Mutating a minibinder against a gamma-butyrobetaine hydroxylase-like domain

The target is a gamma-butyrobetaine hydroxylase-like N-terminal domain-containing protein from Gammaproteobacteria: MYIVNKLHYHTVSKALDIYFDDDQVFTLSCEYLRTHSPSAEVQGHGNQSKDPLNLVLNKQEVAIKKLEPVGHYAVRLIFDDGHDSGLYSWQYLRALSEEKAERWQRYQARIEEYHANQDRIPIKFTP

The starting minibinder is: GVLYRIYEEGDYKLHVDYKRGTVFLEKSIIDEDGDIEVDLFLFDAEYYNEVKNEEDAKKLFYEFKKLVQ

The two are predicted to dock like this:
């Protein structure tokens, strides 16, 4: 049962500090939060994996515009790319925080694979 | 009926979630560097029974703000 008592968004570094009531503090980048949004757009229909089904690209510069607490169990993050459908529960934020290294590594591997497959464009023969 | 109300004054928002039976105070500021700081203060469920209208909310706002200073 995780409870967040403070959120601090750093505009310059584009990172969110999350203060839990067990005195632990975690820092998550906007890119990580955006690419792992709990929204259906990112997670995909019927997703049973810890990883999002949809691979979100090109979010290195994304920033948070607004933090909207919802009840005492979640925060909605509103990003400057227009994505506002992610409702991040305290439990999900904790999982993202504790599993950051593994999730980020898997995301980067997916990005590398995506780009490698694009570079395999067949050579066209011009008549 | 209304299941969730937000009462706002200055940097403070009082959230009353009648469905979940929670009352919490949100303090949100944007500092001189442009950073967004949000503090969340959860109060005992007994407080949500005291908030039935804007007048009740204003009184509870005042009491909460004094408690968190």

All structures and binding effects described here are computed rather than observed.

Is the D35S, D39F design predicted to bind more tightly than the starting binder, our first reference? No, about as tightly. In the binder's fourth strand, S35 still hydrogen-bonds to target T11 but gives up the aspartate's contacts with H8, Y9 and H10. F39 rests against target K6, which D39 only grazed, and binder E37 gains a salt bridge to that lysine. Gains and losses may cancel, and neither mutation is kept.

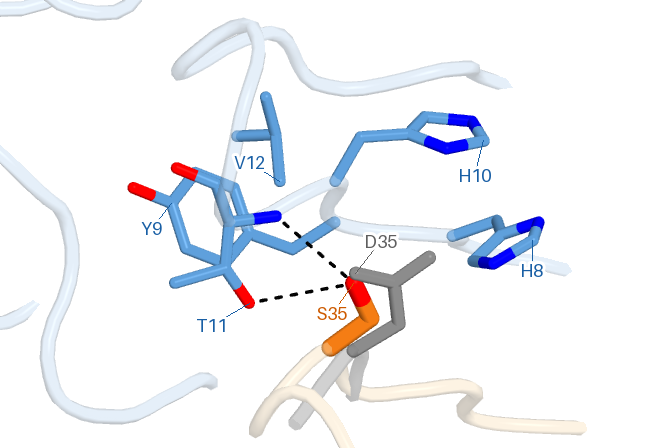
D35S beside target H8, Y9, H10, T11 and V12, with the old side chain gray, the new one orange and the target blue. Here and below, any dashes link polar atoms that lie close in one sampled model; the discussion ignores those that don't recur across predictions.

Do D17R and I36H reduce predicted binding? No, it holds, and the reference stands. R17, in the second strand, remains at the fringe of the interface. H36 loses isoleucine's hydrophobic contact with target L67 but preserves the backbone hydrogen bonding to Y9, which may matter more. Binder Y4 also lets go of target G71.

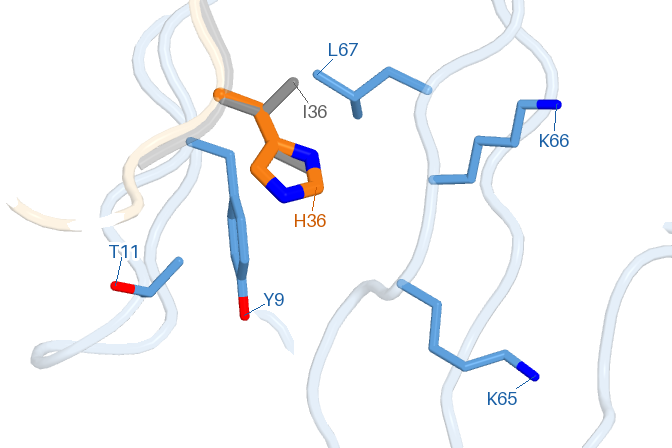
I36H near target Y9, T11, K65, K66 and L67.

Do Y4F and I36W improve the modelled fit? No, binding is essentially unchanged, so both are dropped. Without its hydroxyl, F4 in the first strand cannot hydrogen-bond to the backbone of target G71. The large W36 keeps its pairing with Y9 and spreads over K65, K66 and L67, while binder V38 loses touch with L67. Position 36 seems to accommodate quite different side chains.

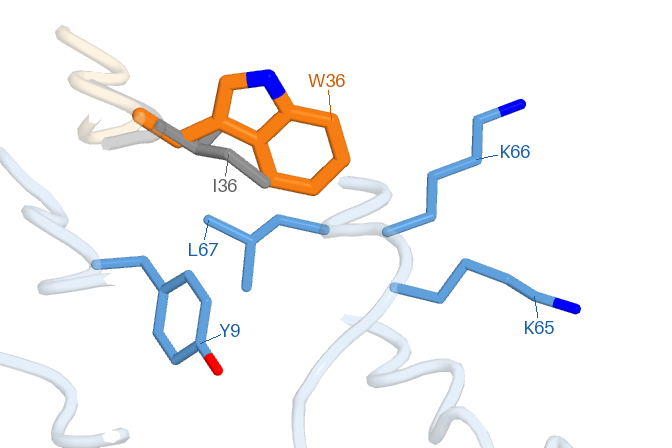
I36W with target Y9, K65, K66 and L67.

Could you check whether D39Y and F64L give the target a stronger partner? Yes, a stronger one is predicted, and it becomes the reference. Y39 both lies against target K6 and hydrogen-bonds to it, which the earlier phenylalanine did not. The E37 salt bridge to K6 appears too, as does another bond from binder D35 to target T11. Tyrosine plausibly suits lysine's greasy stem and polar tip. Position 64, in the second helix, makes no lasting target contact, but L64 could act through the fold, so the credit cannot be assigned.

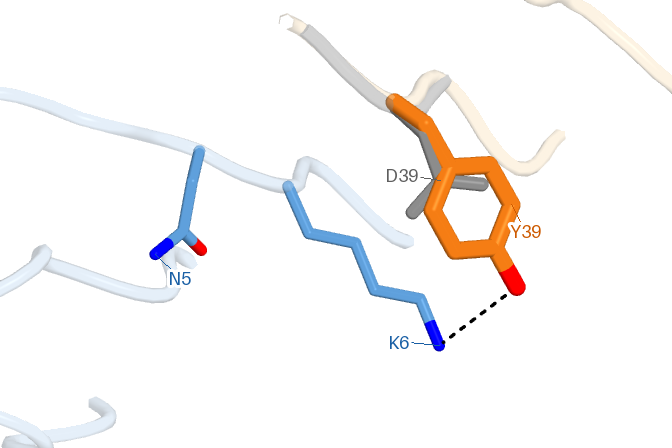
D39Y next to target N5 and K6.

Is the H15V, F24L design predicted to bind more strongly? No, it appears comparable and is set aside. In the third strand, F24 covers target P69, G71 and H72, whereas leucine reaches just G71 and H72. V15 loses histidine's faint contact with P69, and binder Y4 leaves G71. A fairly large hydrophobic residue seems sufficient at 24.

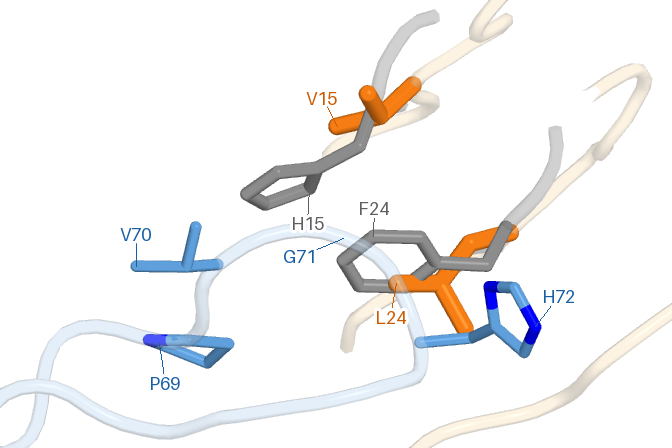
F24L and H15V by target P69, V70, G71 and H72.

Does the F24V, V38F design bind more tightly than the reference? No, less tightly in the prediction. V24 touches only target H72. F38 maintains the backbone pairing with target L7 and adds P69 to its contact with L67, while the Y4–G71 and E37–K6 links between binder and target disappear. Valine may be too short at 24, though the added bulk at 38 could also be responsible.

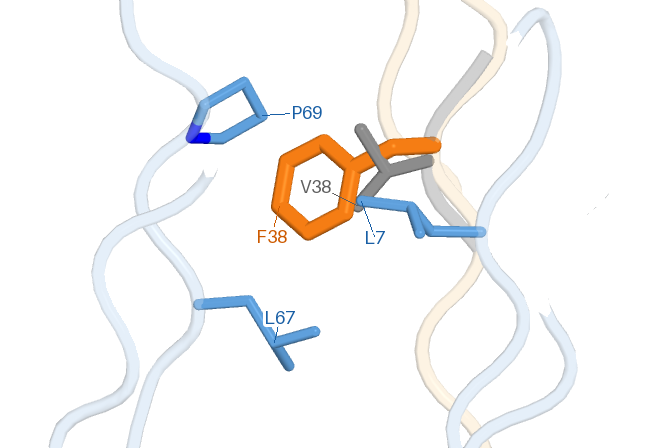
V38F with target L7, L67 and P69.

Do L40P and L42E reduce binding? Yes, they are predicted to reduce it. Proline has no amide hydrogen, and P40 loses the backbone bond to target N5. It still touches N5 and W90, but no longer P69. E42 stays against target H72, placing a charge where leucine was, and binder E37 and Y39 lose their polar links to K6. Fraying at this end of the fourth strand is a likely explanation.

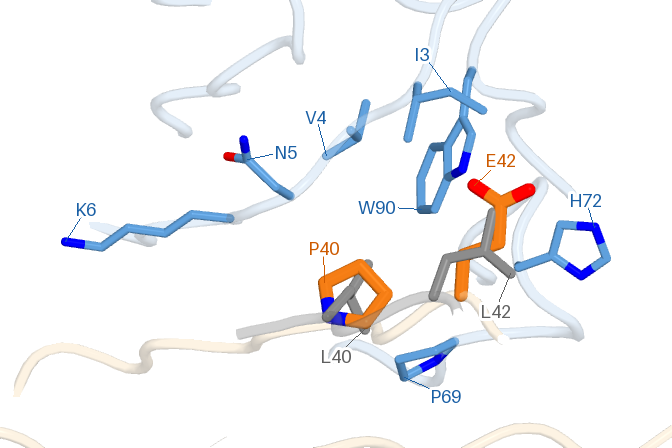
L40P and L42E among target I3, V4, N5, K6, P69, H72 and W90.

Do E37P and L42G improve complementarity? No, predicted binding worsens sharply, and no reliable bound arrangement emerges. In the reference, E37 pairs with target K6 and leans on H8, while L42 sits against H72. Proline and glycine both favor strands poorly, so together they may undo the segment that docks on the target.

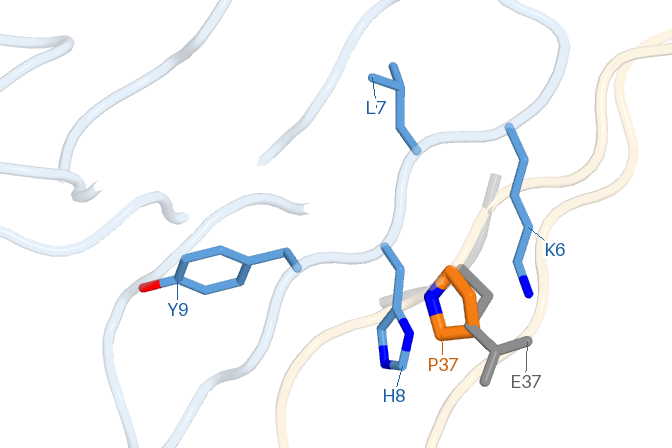
E37P laid onto the earlier design's pose, near target K6, L7, H8 and Y9.

Would R20N and D31N give the target a stronger partner? Yes, a stronger one by computation, and this design is the new reference. In a binder loop, R20 hydrogen-bonded to target Y73 and lay against it, whereas N20 hardly reaches it. N31, like D31, only brushes target H8. Binder G34 gains a backbone hydrogen bond to target T11, and the E37 salt bridge vanishes. These contacts do not readily explain the improvement.

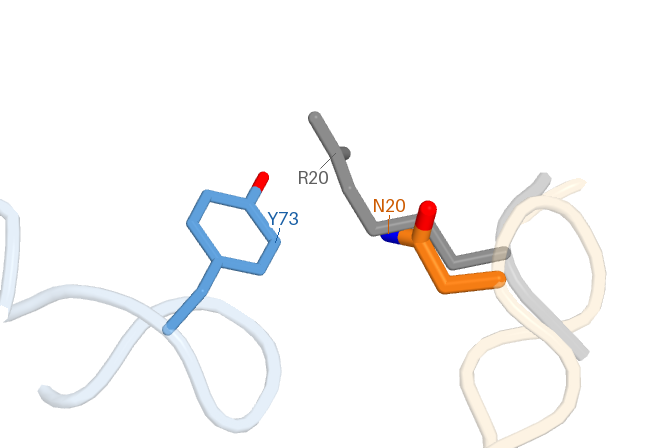
R20N beside target Y73.

Is the E26D, L40A design predicted to bind more strongly? No, it appears to bind far more weakly. D26 still touches target P69. A40 keeps its backbone bond to target N5 but loses leucine's side-chain contacts with N5, P69 and W90. Binder Y4 and G34 also lose contacts. The uncovered hydrophobic patch is the likeliest cause, since even proline retained part of that packing and its design suffered less, although E26D may contribute.

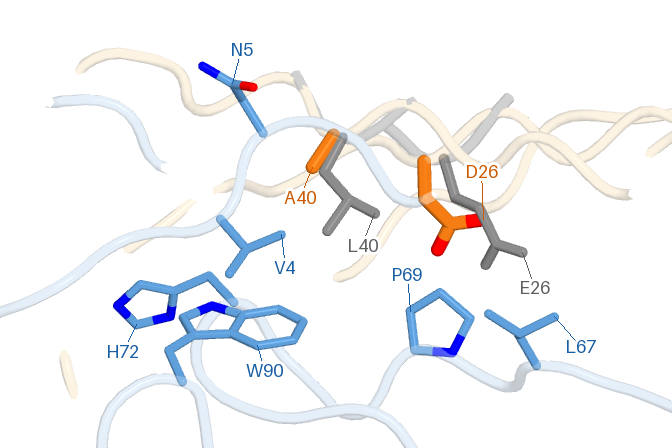
L40A and E26D with target V4, N5, L67, P69, H72 and W90.

Does the D11N, S28T design bind more tightly than the reference? No, just as tightly in the model, so it is not adopted. Binder positions 11, in a loop, and 28, in the third strand, have no stable target contact before or after. The E37 salt bridge to target K6 returns without evident benefit.

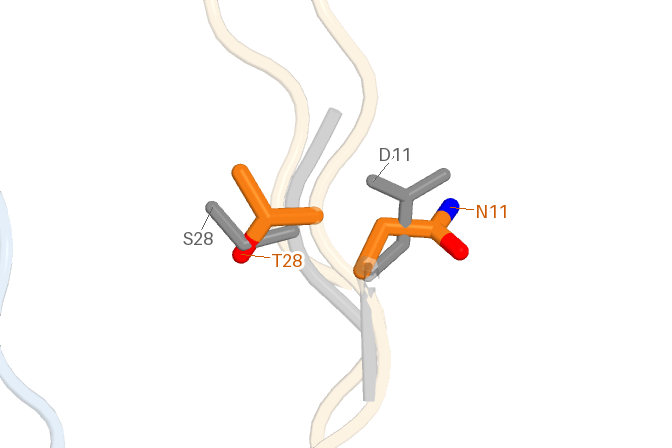
D11N and S28T, with no target residue close enough to draw.

Do S28T and E46D reduce binding? No, predicted binding holds, and the reference stays. Position 46, in the binder's first helix, is off the interface like 28, and both swaps preserve the side chain's chemistry. The same salt bridge forms again.

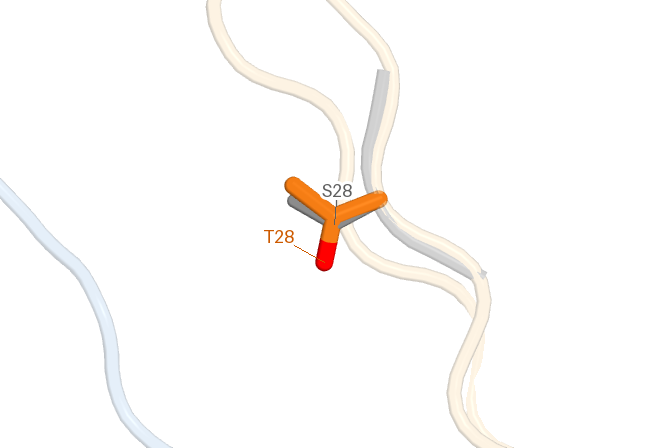
S28T, with no target residue near enough to show.

Do D11N and I29V improve the interface? No, computed binding is about unchanged, and neither is retained. Shortening binder residue 29, in the third strand, makes or breaks no steady target contact, and N11 again has none.

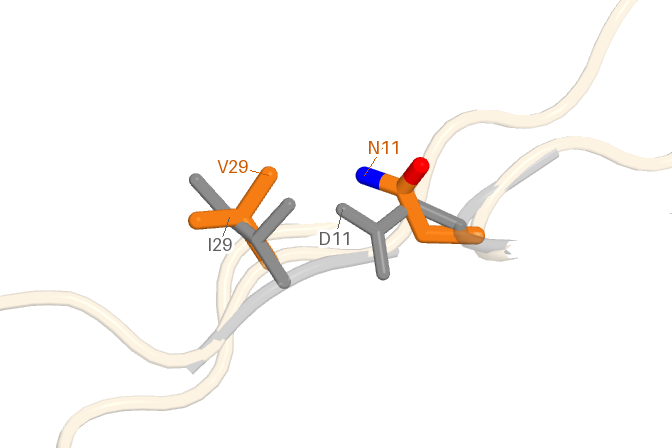
D11N and I29V, with no target residue within drawing range.

Do N31D and D35S make a stronger partner for the target? No, an equivalent one is predicted, leaving the reference in place. D31 loses the slight contact with target H8. S35 again gives up H8, Y9 and H10 while hydrogen-bonding to T11, and binder D33 replaces G34 in bonding to T11. A small polar residue seems enough at 35. Restoring D31 at no clear cost hints that R20N mattered more in the earlier gain, though S35 clouds the comparison.

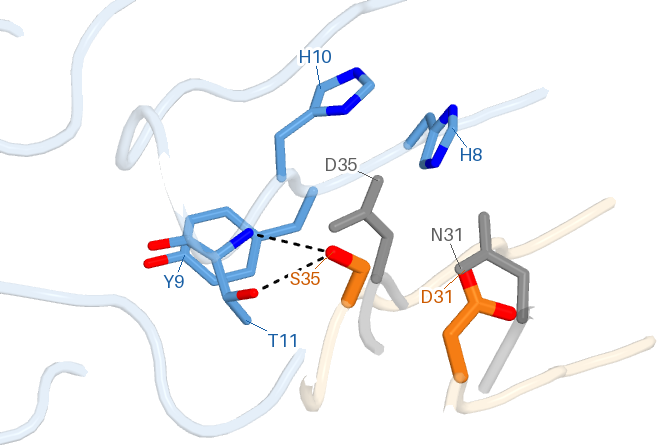
D35S and N31D near target H8, Y9, H10 and T11.

Is the D35L, E37Y design predicted to bind more strongly? No, it appears much weaker, and the binder docks differently. L35 meets target V12 in place of the aspartate's network with H8 through T11, and Y37 lies on H10 rather than H8. Leucine cannot offer the side-chain hydrogen bonds of aspartate or serine, which may unseat the strand, though tyrosine could share the blame.

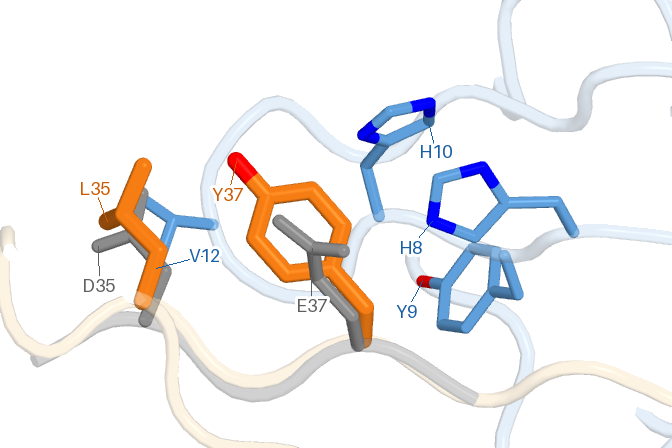
D35L and E37Y, with the old binder laid onto the new pose, near target H8, Y9, H10 and V12.

Does the F24S, D35G design bind more tightly than the reference? No, it is predicted to bind less tightly. S24, like valine before it, reaches only target H72, leaving P69 and G71. G35 merely skims target Y9 and T11. Binder D33 takes over from G34 at T11, and E37 and V38 regain target K6 and L67, but this apparently cannot offset trimming both side chains.

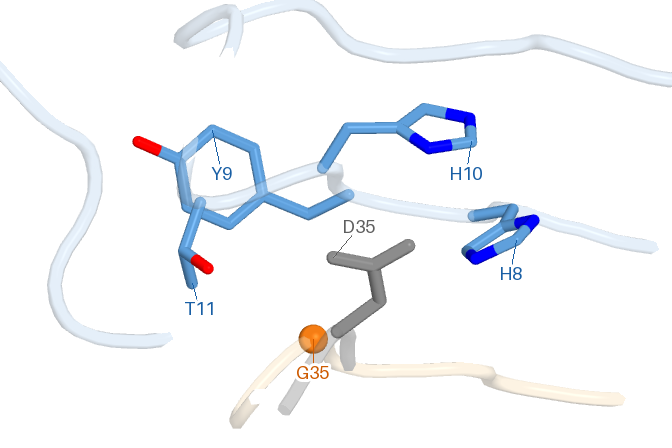
D35G by target H8, Y9, H10 and T11.

The best design overall carries R20N, D31N, D39Y and F64L, and is predicted to bind far better than the start: GVLYRIYEEGDYKLHVDYKNGTVFLEKSIINEDGDIEVYLFLFDAEYYNEVKNEEDAKKLFYELKKLVQ

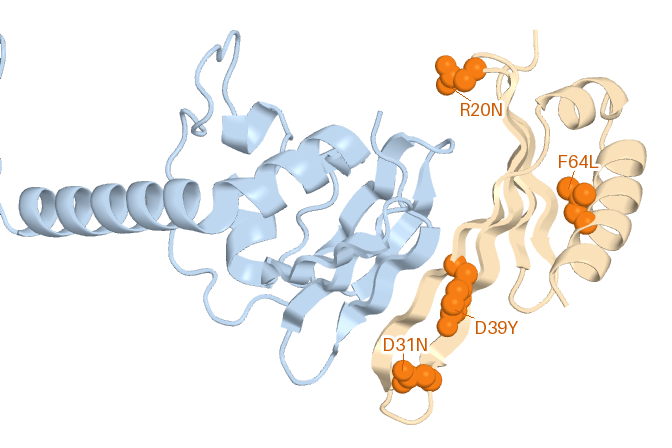
The final complex, with the target pale blue, the binder pale orange and the side chains that differ from the start as orange spheres.

What does this target want from a binder? The predictions favor an intact strand whose residues 36, 38 and 40 pair through the backbone with target Y9, L7 and N5. They favor leucine at 40 against target P69 and W90, and a sizeable hydrophobic residue, phenylalanine or leucine, at 24 over G71 and H72. Position 35 does best with a small hydrogen-bonding side chain, aspartate or serine, facing target T11. Tyrosine at 39 beside target K6 and asparagine at 20 each arrived in an improved design, though neither was tested alone.

Position 36 is permissive, the contacts of binder Y4 and the E37 salt bridge seem dispensable, and conservative swaps away from the interface change little. The predictions disfavor designs with proline or glycine introduced into the pairing strand, small side chains at 24 or 40, or a move away from leucine at 42 or polar residues at 35. Because mutations came in pairs, each of these cautions remains an inference.